Biochemist: The most distinctive feature of this site is an arginine on one of the target's helices, a positive charge beside two tryptophans and close to a stretch of small, alanine-rich helix. The target is ArsD, the arsenical resistance operon trans-acting repressor, from Actinomycetota. The binder is an antibody Fv, and residues are numbered straight along each chain.
Target sequence: MRDAADHTSTRSHVDLLVVDKPGVSSGCACSATDPALPRFAGDLEWLRWQGVTVRRIDPRVTGKELGGDADATAAVATHGYESLPIILVDGRVRHVGAYPDRATLTAIVAAAKDGTTGPDEE
Starting Fv, HC variable domain then LC variable domain: VH: QVQLQESGPGLVKPSQTLSLTCTVSGYSISSSGSWNWIRQHPGKGLEWIGYIALYDYTKYNPSLKSRVTISRDTSKNQFSLKLSSVTAADTAVYYCARSDSTSSYWGQGTLVTVSS VL: DVVMTQSPLSLPVTLGQPASISCRSSQSLLFSDGGNYVEWFQQRPGQSPRLLIYGTSYRASGVPDRFSGSGSGTDFTLKISRVEAEDVGVYYCYQEGYRTYTFGQGTKLEIK

The predicted pose of the binder on its target:
């Protein structure tokens, strides 16, 4: 049944993937504390509350195959392991090299919801 | 080190548009973070006006949003505030600031007086 | 809008003694991670505000360890363990938990 041929869904759902620096999301005491990390974890939970699907891949847990995630694998191949963390939205790299603040995360998500690719892909 | 400097007219007439520019050095305005305007009324506290962020995403204080535009010029490493239809109630020291999750860097502030 | 209410508004303190400033939000600022989006700023006379505490309890870079923050939900506190002369100024709490970002009214700390 062609149900809503006229019902062109505006993409309002966003899939956010964080490829972490090794050990950051696994809770291990072996990594130096980044002062931004407590806020970042909270901002991800805030995004989940807003309906954003949020996934994290910790290479310390998954190894270099990154759990078989094709987008994460391609992103790391392109940007290099030393560019972690890498943030992907709907499979596209939007931020690399640092854990962003809430305003930056909000901007990235807003651009994806509008179908905008954004001016600066990293 | 990030440095921010406000500039613009110190005197604005009622009903006109207040226009301020923040010049940023030591950091690229095209980078992450929020680029904020905050004001402080004489003898009173602080009021957040709004910010501009990546992709020109803006967020405004709802009480001011109908009169506020924040924009940026990445070629000059500047961001700007326009506040329309000003009254004497808009007399304040205006600050620009960059914030991220762990830090906040403020300009020195500039007094704008709204008077006939 | 979330209203941040500070107490006291004026705080005279003897040099070397502790000081405590309270901030109460009109709505809970607690999210599912247990964190709260509360910051504390210091404004010394004639200066711009300076970030002291972010995330309720984390000291910003260069802030002395005599400053500490705590709280959850609606009740937040800034403490100075031993007040020094350079601590004179106005202290503001600030929230980013909702669409409106709001400051408390300020607490003026003076040496008596």
């Amino acid at each position: 049944m062609r149900d809503a041929a006229d019902h062109t869904s505006t993409r309002s759902h966003v899939d956010l993937l964080v490829v972490d620096k090794p050990g950051v999301s696994s809770g291990c005491a072996c990594s130096a504390t980044d002062p931004a990390l407590p806020r970042f974890a909270g901002d991800l939970e805030w995004l989940r509350w807003q309906g954003v699907t949020v996934r994290r891949i910790d290479p310390r847990v998954t190894g270099k195959e990154l759990g078989g995630d094709a987008d994460a694998t391609a992103a790391v191949a392109t940007h290099g392991y030393e560019s972690l963390p890498i943030i992907l939205v709907d499979g596209r790299v939007r931020h690399v090299g640092a854990y962003p603040d809430r305003a930056t995360l909000t901007a990235i998500v807003a651009a994806a919801k509008d179908g905008t690719t954004g001016p600066d892909e990293e | 080190q990030v440095q921010l400097q406000e500039s613009g007219p110190g005197l604005v007439k009622p009903s006109q548009t207040l226009s301020l520019t923040c010049t940023v050095s030591g950091y690229s305005i095209s980078s992450s973070g929020s680029w904020n305007w905050i004001r402080q009324h004489p003898g009173k506290g602080l009021e957040w006006i709004g910010y501009i962020a990546l992709y020109d995403y803006t967020k405004y204080n709802p009480s001011l949003k109908s009169r506020v535009t924040i924009s940026r010029d990445t070629s000059k490493n500047q961001f700007s505030l326009k506040l329309s239809s000003v009254t004497a109630a808009d007399t304040a020291v205006y600050y620009c600031a960059r914030s991220d999750s762990t830090s906040s860097y403020w300009g020195q502030g500039t007094l704008v007086t709204v008077s006939s | 809008d979330v209203v941040m209410t500070q107490s006291p508004l004026s705080l005279p303190v003897t040099l070397g003694q502790p000081a405590s400033i309270s901030c109460r939000s009109s709505q809970s600022l607690l999210f599912s991670d247990g964190g709260n989006y509360v910051e504390w700023f210091q404004q010394r006379p004639g200066q711009s505000p300076r970030l002291l505490i972010y995330g309720t309890s984390y000291r910003a870079s260069g802030v002395p360890d005599r400053f500490s923050g705590s709280g959850s939900g609606t009740d937040f506190t800034l403490k100075i363990s031993r007040v020094e002369a350079e601590d004179v100024g106005v202290y503001y709490c600030y929230q980013e938990g909702y669409r409106t970002y709001t400051f408390g009214q300020g607490t003026k700390l003076e040496i008596k």
How does the starting design engage that arginine?

Structural biologist: The arginine is R39, and two LC acids, E39 and E96, form salt bridges with it. LC Y37 packs on it too, and also hydrogen-bonds D43 and R102 of the target. LC F31 rests on target W46. On the other side, HC Y51, A53, Y55 and Y57 cover the helix running from A103 to A111, while HC G33 hydrogen-bonds D101 and T104 through its backbone. All of this is computed: the structures and the binding outcomes are model predictions, and no assay stands behind them. The starting design is our first baseline.

Biochemist: The first design carries three substitutions: A53M and Y55K in CDR-H2, and E96Q in CDR-L3. What happens?

Structural biologist: The predicted effect is strongly negative, so the baseline stays. In the baseline, HC A53 packs on A103, HC Y55 covers A107, I108, A111, G118 and P119, and LC E96 pairs with R39. The model finds no reliable placement for the new complex. Glutamine has no charge to offer R39, and lysine is a poor match for a greasy patch, but the three changes can't be separated here.

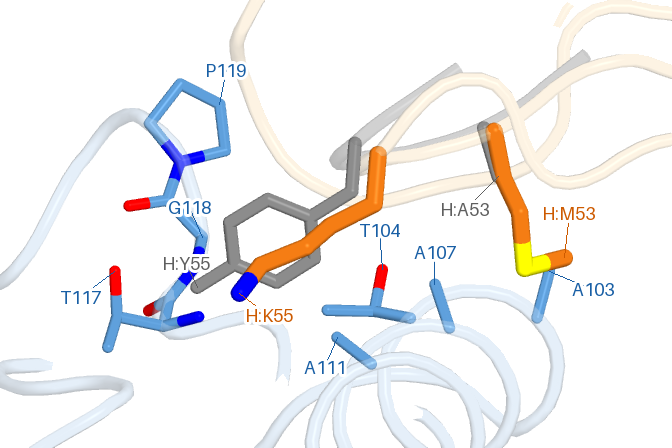
Close-up of HC Y55K and A53M laid onto the earlier design's pose, near target A103, A107 and G118, with old side chains gray, new ones orange and the target's residues blue. Each close-up shows one of several predicted models, with close polar atoms joined by dashes; the discussion ignores those that don't recur across predictions.

Biochemist: Next, G33N in CDR-H1, Y55M in CDR-H2 and D33L in CDR-L1?

Structural biologist: Predicted binding is greatly reduced, and the baseline is kept. LC D33 had hydrogen-bonded the backbone of G42 and packed on E45; leucine cannot make that hydrogen bond. Methionine at HC 55 is greasy but not aromatic. No trustworthy pose emerges, so the share of each substitution is unknown.

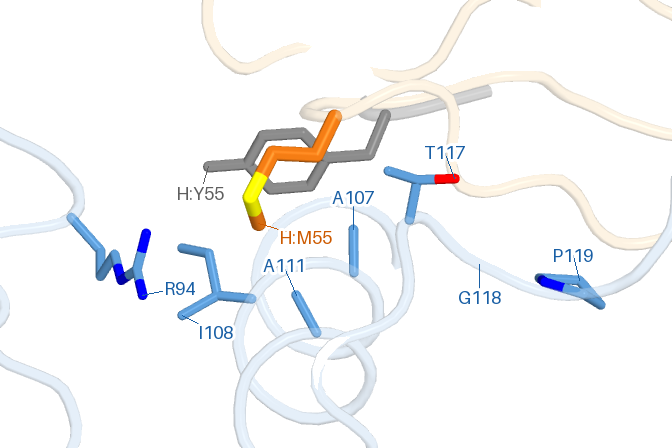
Close-up of HC Y55M beside target residues R94, A107, I108 and A111.

Biochemist: What about S32T and G33L in CDR-H1 together with Y37F in CDR-L1?

Structural biologist: This design is predicted to impair binding severely, and it is not carried forward. HC S32 packs on T104 in the baseline, next to the backbone contacts of HC G33. LC Y37F removes a hydroxyl, and with it the side chain's hydrogen bonds to D43, R102 and the backbone of G42. Any of the three could be responsible, since the model cannot settle on a bound arrangement.

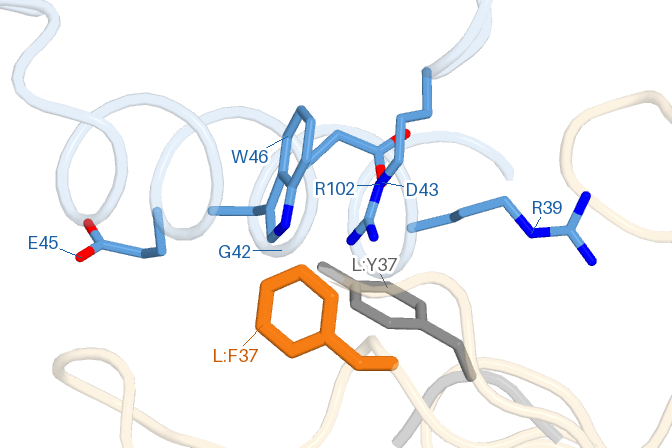
Close-up of LC Y37F near target residues R39, D43, W46 and R102.

Biochemist: Now a single substitution in CDR-H3: S101K.

Structural biologist: Predicted binding is much weaker, and the baseline holds. HC S101 is a small residue packing on A36 and R39. Lysine is long and positively charged, so repulsion from R39 is a likely reason, though without a dependable pose it remains an inference.

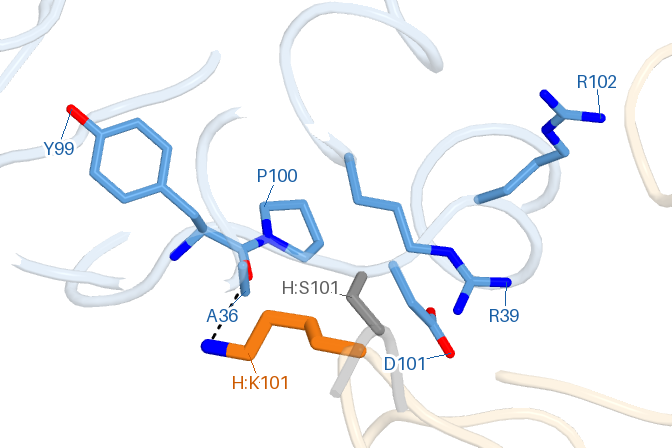
Close-up of HC S101K near target residues A36, R39 and D101.

Biochemist: And its neighbour in CDR-H3, D100A?

Structural biologist: The predicted effect is again strongly negative, so D100 remains. Its one listed contact is packing on target D101, another acid. Like charges would not normally attract, so the contacts do not explain why alanine costs so much.

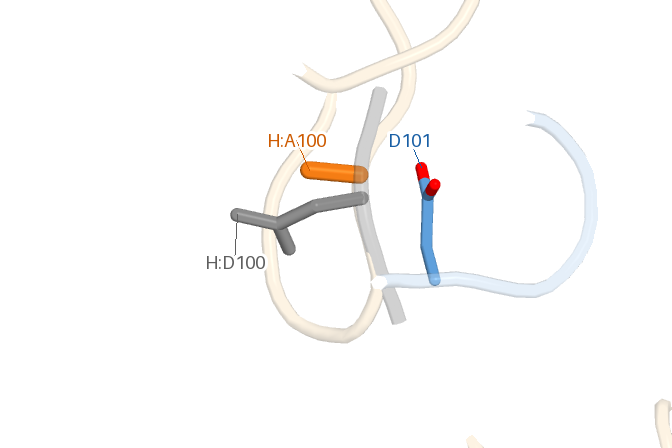
Close-up of HC D100A beside target residue D101.

Biochemist: In CDR-H2, what does Y51I do?

Structural biologist: It is predicted to impair binding by a large margin, and the baseline is unchanged. HC Y51 lies against A103. Isoleucine is greasy too, but it lacks the flat aromatic ring, which may be what this spot needs. The model offers no firm position for the replacement.

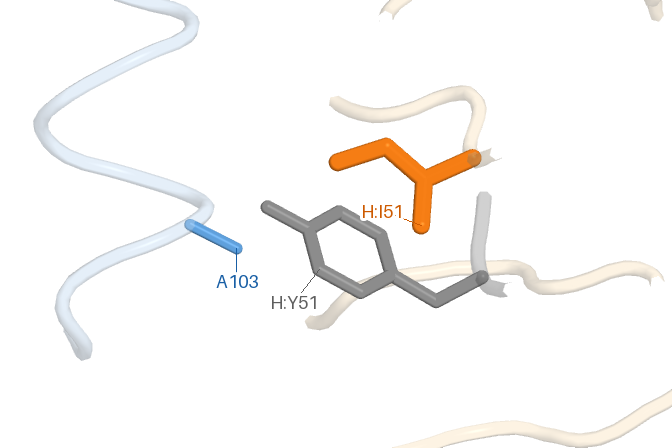
Close-up of HC Y51I beside target residue A103.

Biochemist: The next design combines Y57E in CDR-H2, T102W in CDR-H3 and Y58L in CDR-L2.

Structural biologist: Predicted binding is far weaker, and none of the three is kept. HC Y57 packs on T106, A107 and A110, HC T102 on P35, and LC Y58 on P38. A glutamate facing alanines is an obvious mismatch, but the bulky tryptophan or the lost LC tyrosine could matter as much. The pose is too uncertain to decide.

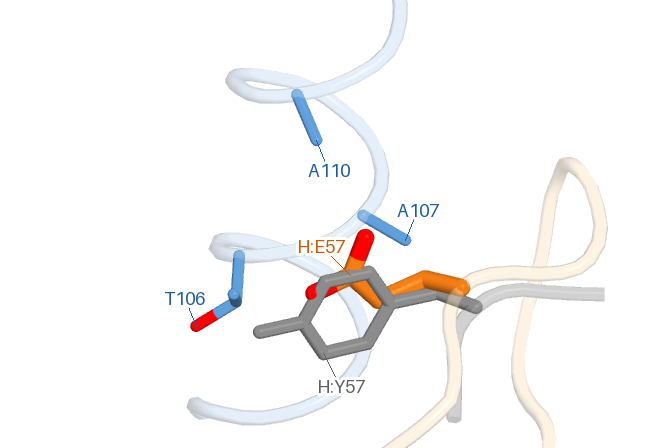
Close-up of HC Y57E near target residues T106, A107 and A110.

Biochemist: What of S30T in CDR-H1?

Structural biologist: Predicted binding is essentially unchanged, and the baseline keeps its serine. Neither residue makes a steady contact with the target, and the two are chemically alike, which fits a neutral result.

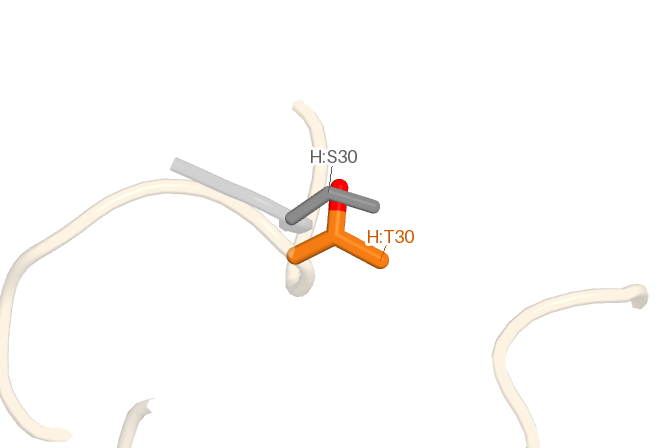
Close-up of HC S30T, with no target residue close enough to be drawn.

Biochemist: Y55K in CDR-H2 was part of a triple earlier. What does it do alone?

Structural biologist: Alone, it still has a strongly negative predicted effect, so Y55 stays. This substitution is therefore enough by itself to undo the predicted binding, whatever its earlier partners added. The tyrosine covers A107, I108 and A111 and reaches G118 and P119; a charged lysine probably suits that largely nonpolar surface badly.

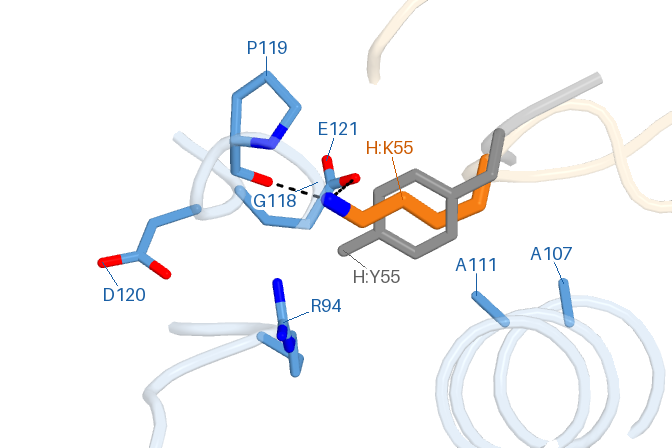
Close-up of HC Y55K near target residues A107, A111, G118 and P119.

Biochemist: Back to CDR-H3, with S101G?

Structural biologist: Predicted binding is heavily reduced, and serine is retained. Glycine has no side chain to rest on A36 and R39. Set beside the lysine result, this suggests that the position needs a side chain, but a small, uncharged one.

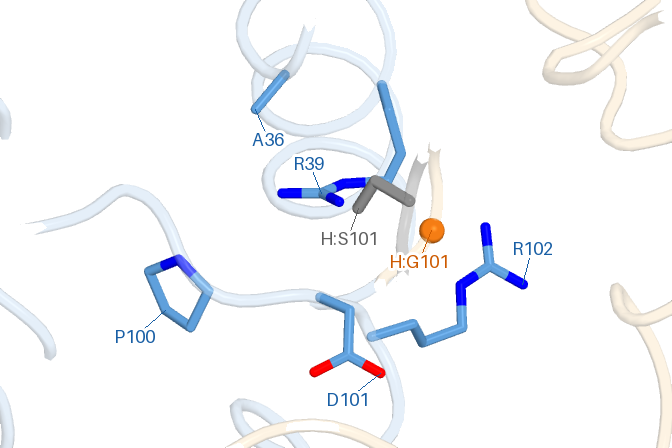
Close-up of HC S101G near target residues A36, R39 and D101.

Biochemist: And G33H in CDR-H1, by itself?

Structural biologist: It is predicted to impair binding greatly, so the glycine stays. HC G33 bonds to D101 and T104 through its backbone, so it needs no side chain for that job. Histidine adds bulk that may not fit, and the same concern applies to the asparagine and leucine in the earlier triples.

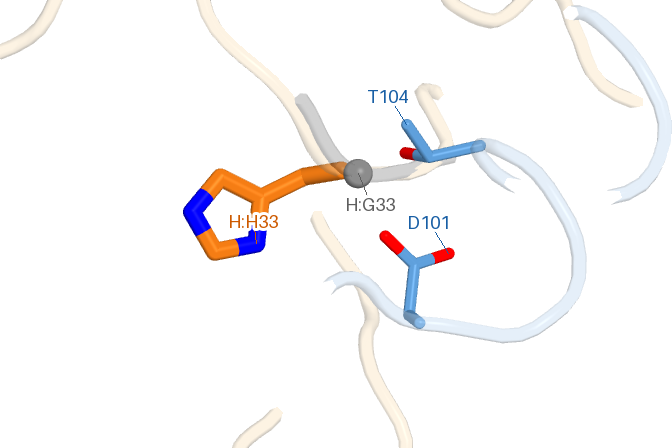
Close-up of HC G33H laid onto the earlier design's pose, near target residues D101 and T104.

Biochemist: The next design takes K59L in CDR-H2, with G35L and Y37F in CDR-L1.

Structural biologist: Predicted binding is improved, clearly so, and all three substitutions enter the new baseline. LC F37 gives up the tyrosine's hydrogen bonds and its packing on R102, but packs on R39, G42 and W46. LC L35 makes light contact with P38, R39 and G42, where glycine made none that lasted. The backbone of LC G97 gains a hydrogen bond to W46, while HC D100 loses its contact with D101. HC L59 has no steady contact, as K59 had none. More greasy surface near W46 may help, but no single substitution can claim the gain. Y37F also shows that it need not be harmful in every setting.

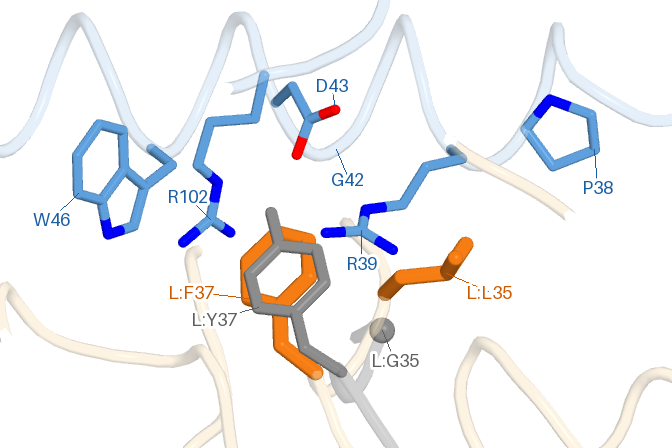
Close-up of LC Y37F and G35L near target residues P38, R39, G42 and W46.

Biochemist: On that baseline, Y98P in CDR-L3?

Structural biologist: The predicted effect is positive, again a clear step, and P98 joins the baseline. LC Y98 had packed on W49; the proline packs on W46 instead, and the whole pose shifts. HC L54 now packs on T104, HC D100 regains D101, and LC L35 settles on E45. In exchange, LC F37 and the backbone of LC G97 both let go of W46. A compact, nonpolar proline is a reasonable partner for a tryptophan, though the benefit may come largely from the shift.

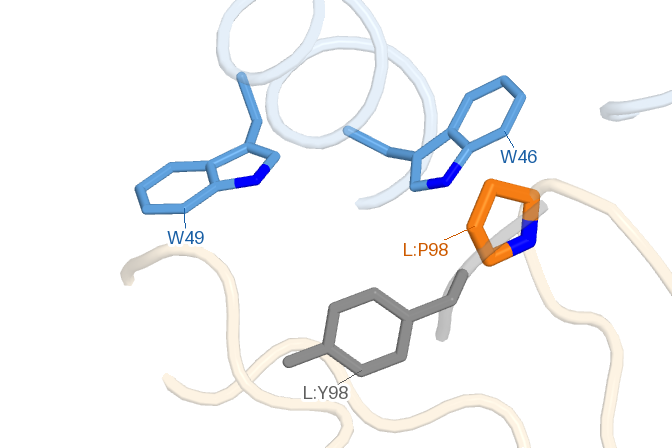
Close-up of LC Y98P near target residues W46 and W49.

Biochemist: Now three more: S32A in CDR-H1, Y54F in the LC framework and Y58G in CDR-L2.

Structural biologist: Predicted binding is weaker, though not as drastically as in the worst designs, and the baseline stands. HC A32 still packs on T104. LC F54 packs on P35 and A36 but loses the tyrosine's hydrogen bond to the backbone of P35. LC G58 has only a marginal contact with P35 in place of the packing on P38. HC G33 also loses its bond to D101, and HC S101 its packing on R39, while the backbone of LC G97 gains one to R102. Lost LC side-chain contacts are a plausible cause, but the substitutions were not tested apart.

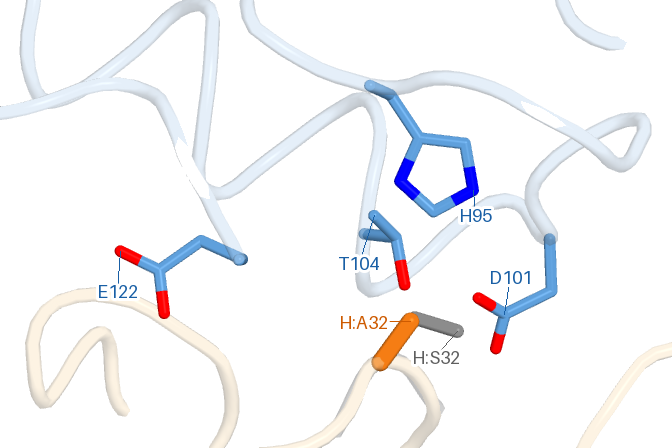
Close-up of HC S32A near target residues H95, D101 and T104.

Biochemist: L54D in CDR-H2?

Structural biologist: It is predicted to impair binding severely, so L54 remains. The leucine packs on T104; the aspartate only grazes H95, T104 and A107. HC G33 loses its backbone bond to D101, and HC D100 its packing there. Swapping a greasy side chain for a charged one probably weakens this contact and unsettles its surroundings.

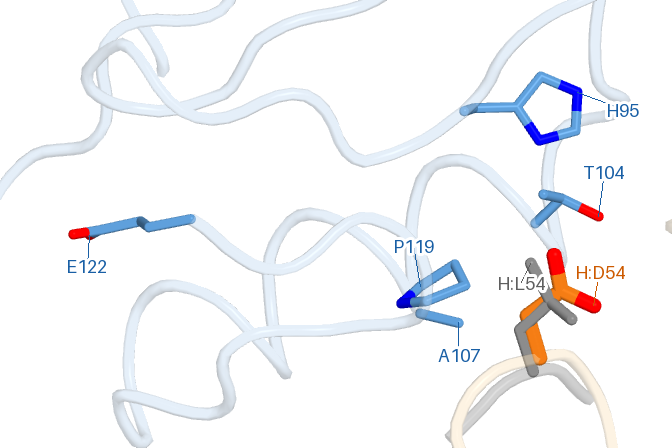
Close-up of HC L54D near target residues H95, T104 and A107.

Biochemist: Then Y51K in CDR-H2, with D33S and F37D in CDR-L1?

Structural biologist: Predicted binding is very much reduced, and the baseline is retained. HC Y51 packs on A103 and LC F37 on R39 and G42, while LC D33 no longer has a steady contact in this baseline. Both aromatic residues give way to charged ones, which likely costs packing. With no reliable pose, the damage cannot be divided among them.

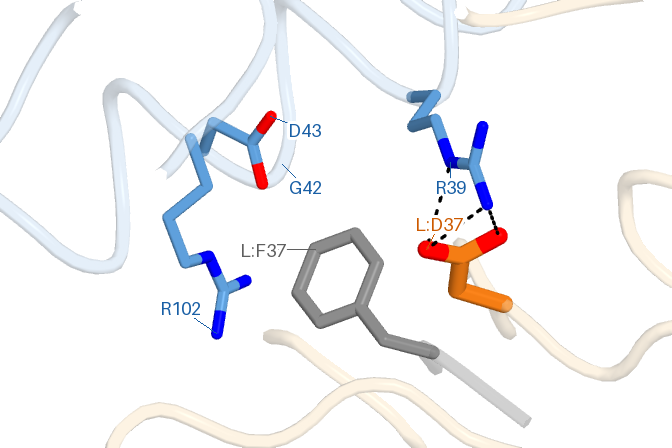
Close-up of LC F37D near target residues R39, G42 and D43.

Biochemist: And L35Y in CDR-L1?

Structural biologist: Predicted binding is unchanged, and the baseline keeps its leucine. Either residue packs on G42 and E45, so the spot seems to accept a large side chain of either kind.

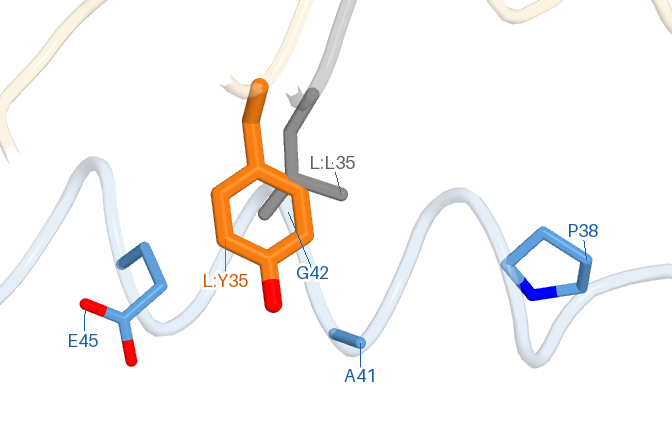
Close-up of LC L35Y near target residues P38, G42 and E45.

Biochemist: Which design stands as the best overall?

Structural biologist: The one carrying HC K59L with LC G35L, Y37F and Y98P. Its predicted binding is far stronger than that of the starting design.
Final Fv, HC variable domain then LC variable domain: VH: QVQLQESGPGLVKPSQTLSLTCTVSGYSISSSGSWNWIRQHPGKGLEWIGYIALYDYTLYNPSLKSRVTISRDTSKNQFSLKLSSVTAADTAVYYCARSDSTSSYWGQGTLVTVSS VL: DVVMTQSPLSLPVTLGQPASISCRSSQSLLFSDGLNFVEWFQQRPGQSPRLLIYGTSYRASGVPDRFSGSGSGTDFTLKISRVEAEDVGVYYCYQEGPRTYTFGQGTKLEIK

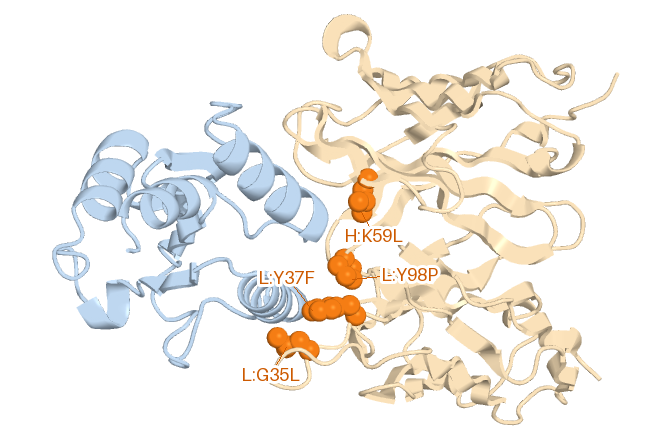
The whole final complex, target pale blue and binder pale orange, with the side chains that differ from the start shown as orange spheres.

Biochemist: So what does this target want from a binder?

Structural biologist: On the A103 to A111 helix, the predictions favor aromatic side chains from the HC. Y55 should not become lysine, and Y51 should not become isoleucine. Y57 also looks worth keeping, though glutamate was tried there only in company. L54 should stay greasy rather than acidic. Around D101 and T104, G33 is best left without a side chain. S101 favors something small and uncharged, but not glycine, and D100 is best kept even though its contacts do not say why.

On the LC side, the predictions favor keeping acids at 39 and 96 for R39; E39 was never varied, and E96Q was tested only within a triple. Near W46 and G42, they favor phenylalanine at 37 and proline at 98, with leucine or tyrosine at 35, although the first gain came from three substitutions together. Y54 and Y58 seem worth keeping, with the same doubt about shared changes. HC S30, away from the target, tolerates threonine. Above all, avoid placing charge against the greasy helix, or a positive charge beside R39.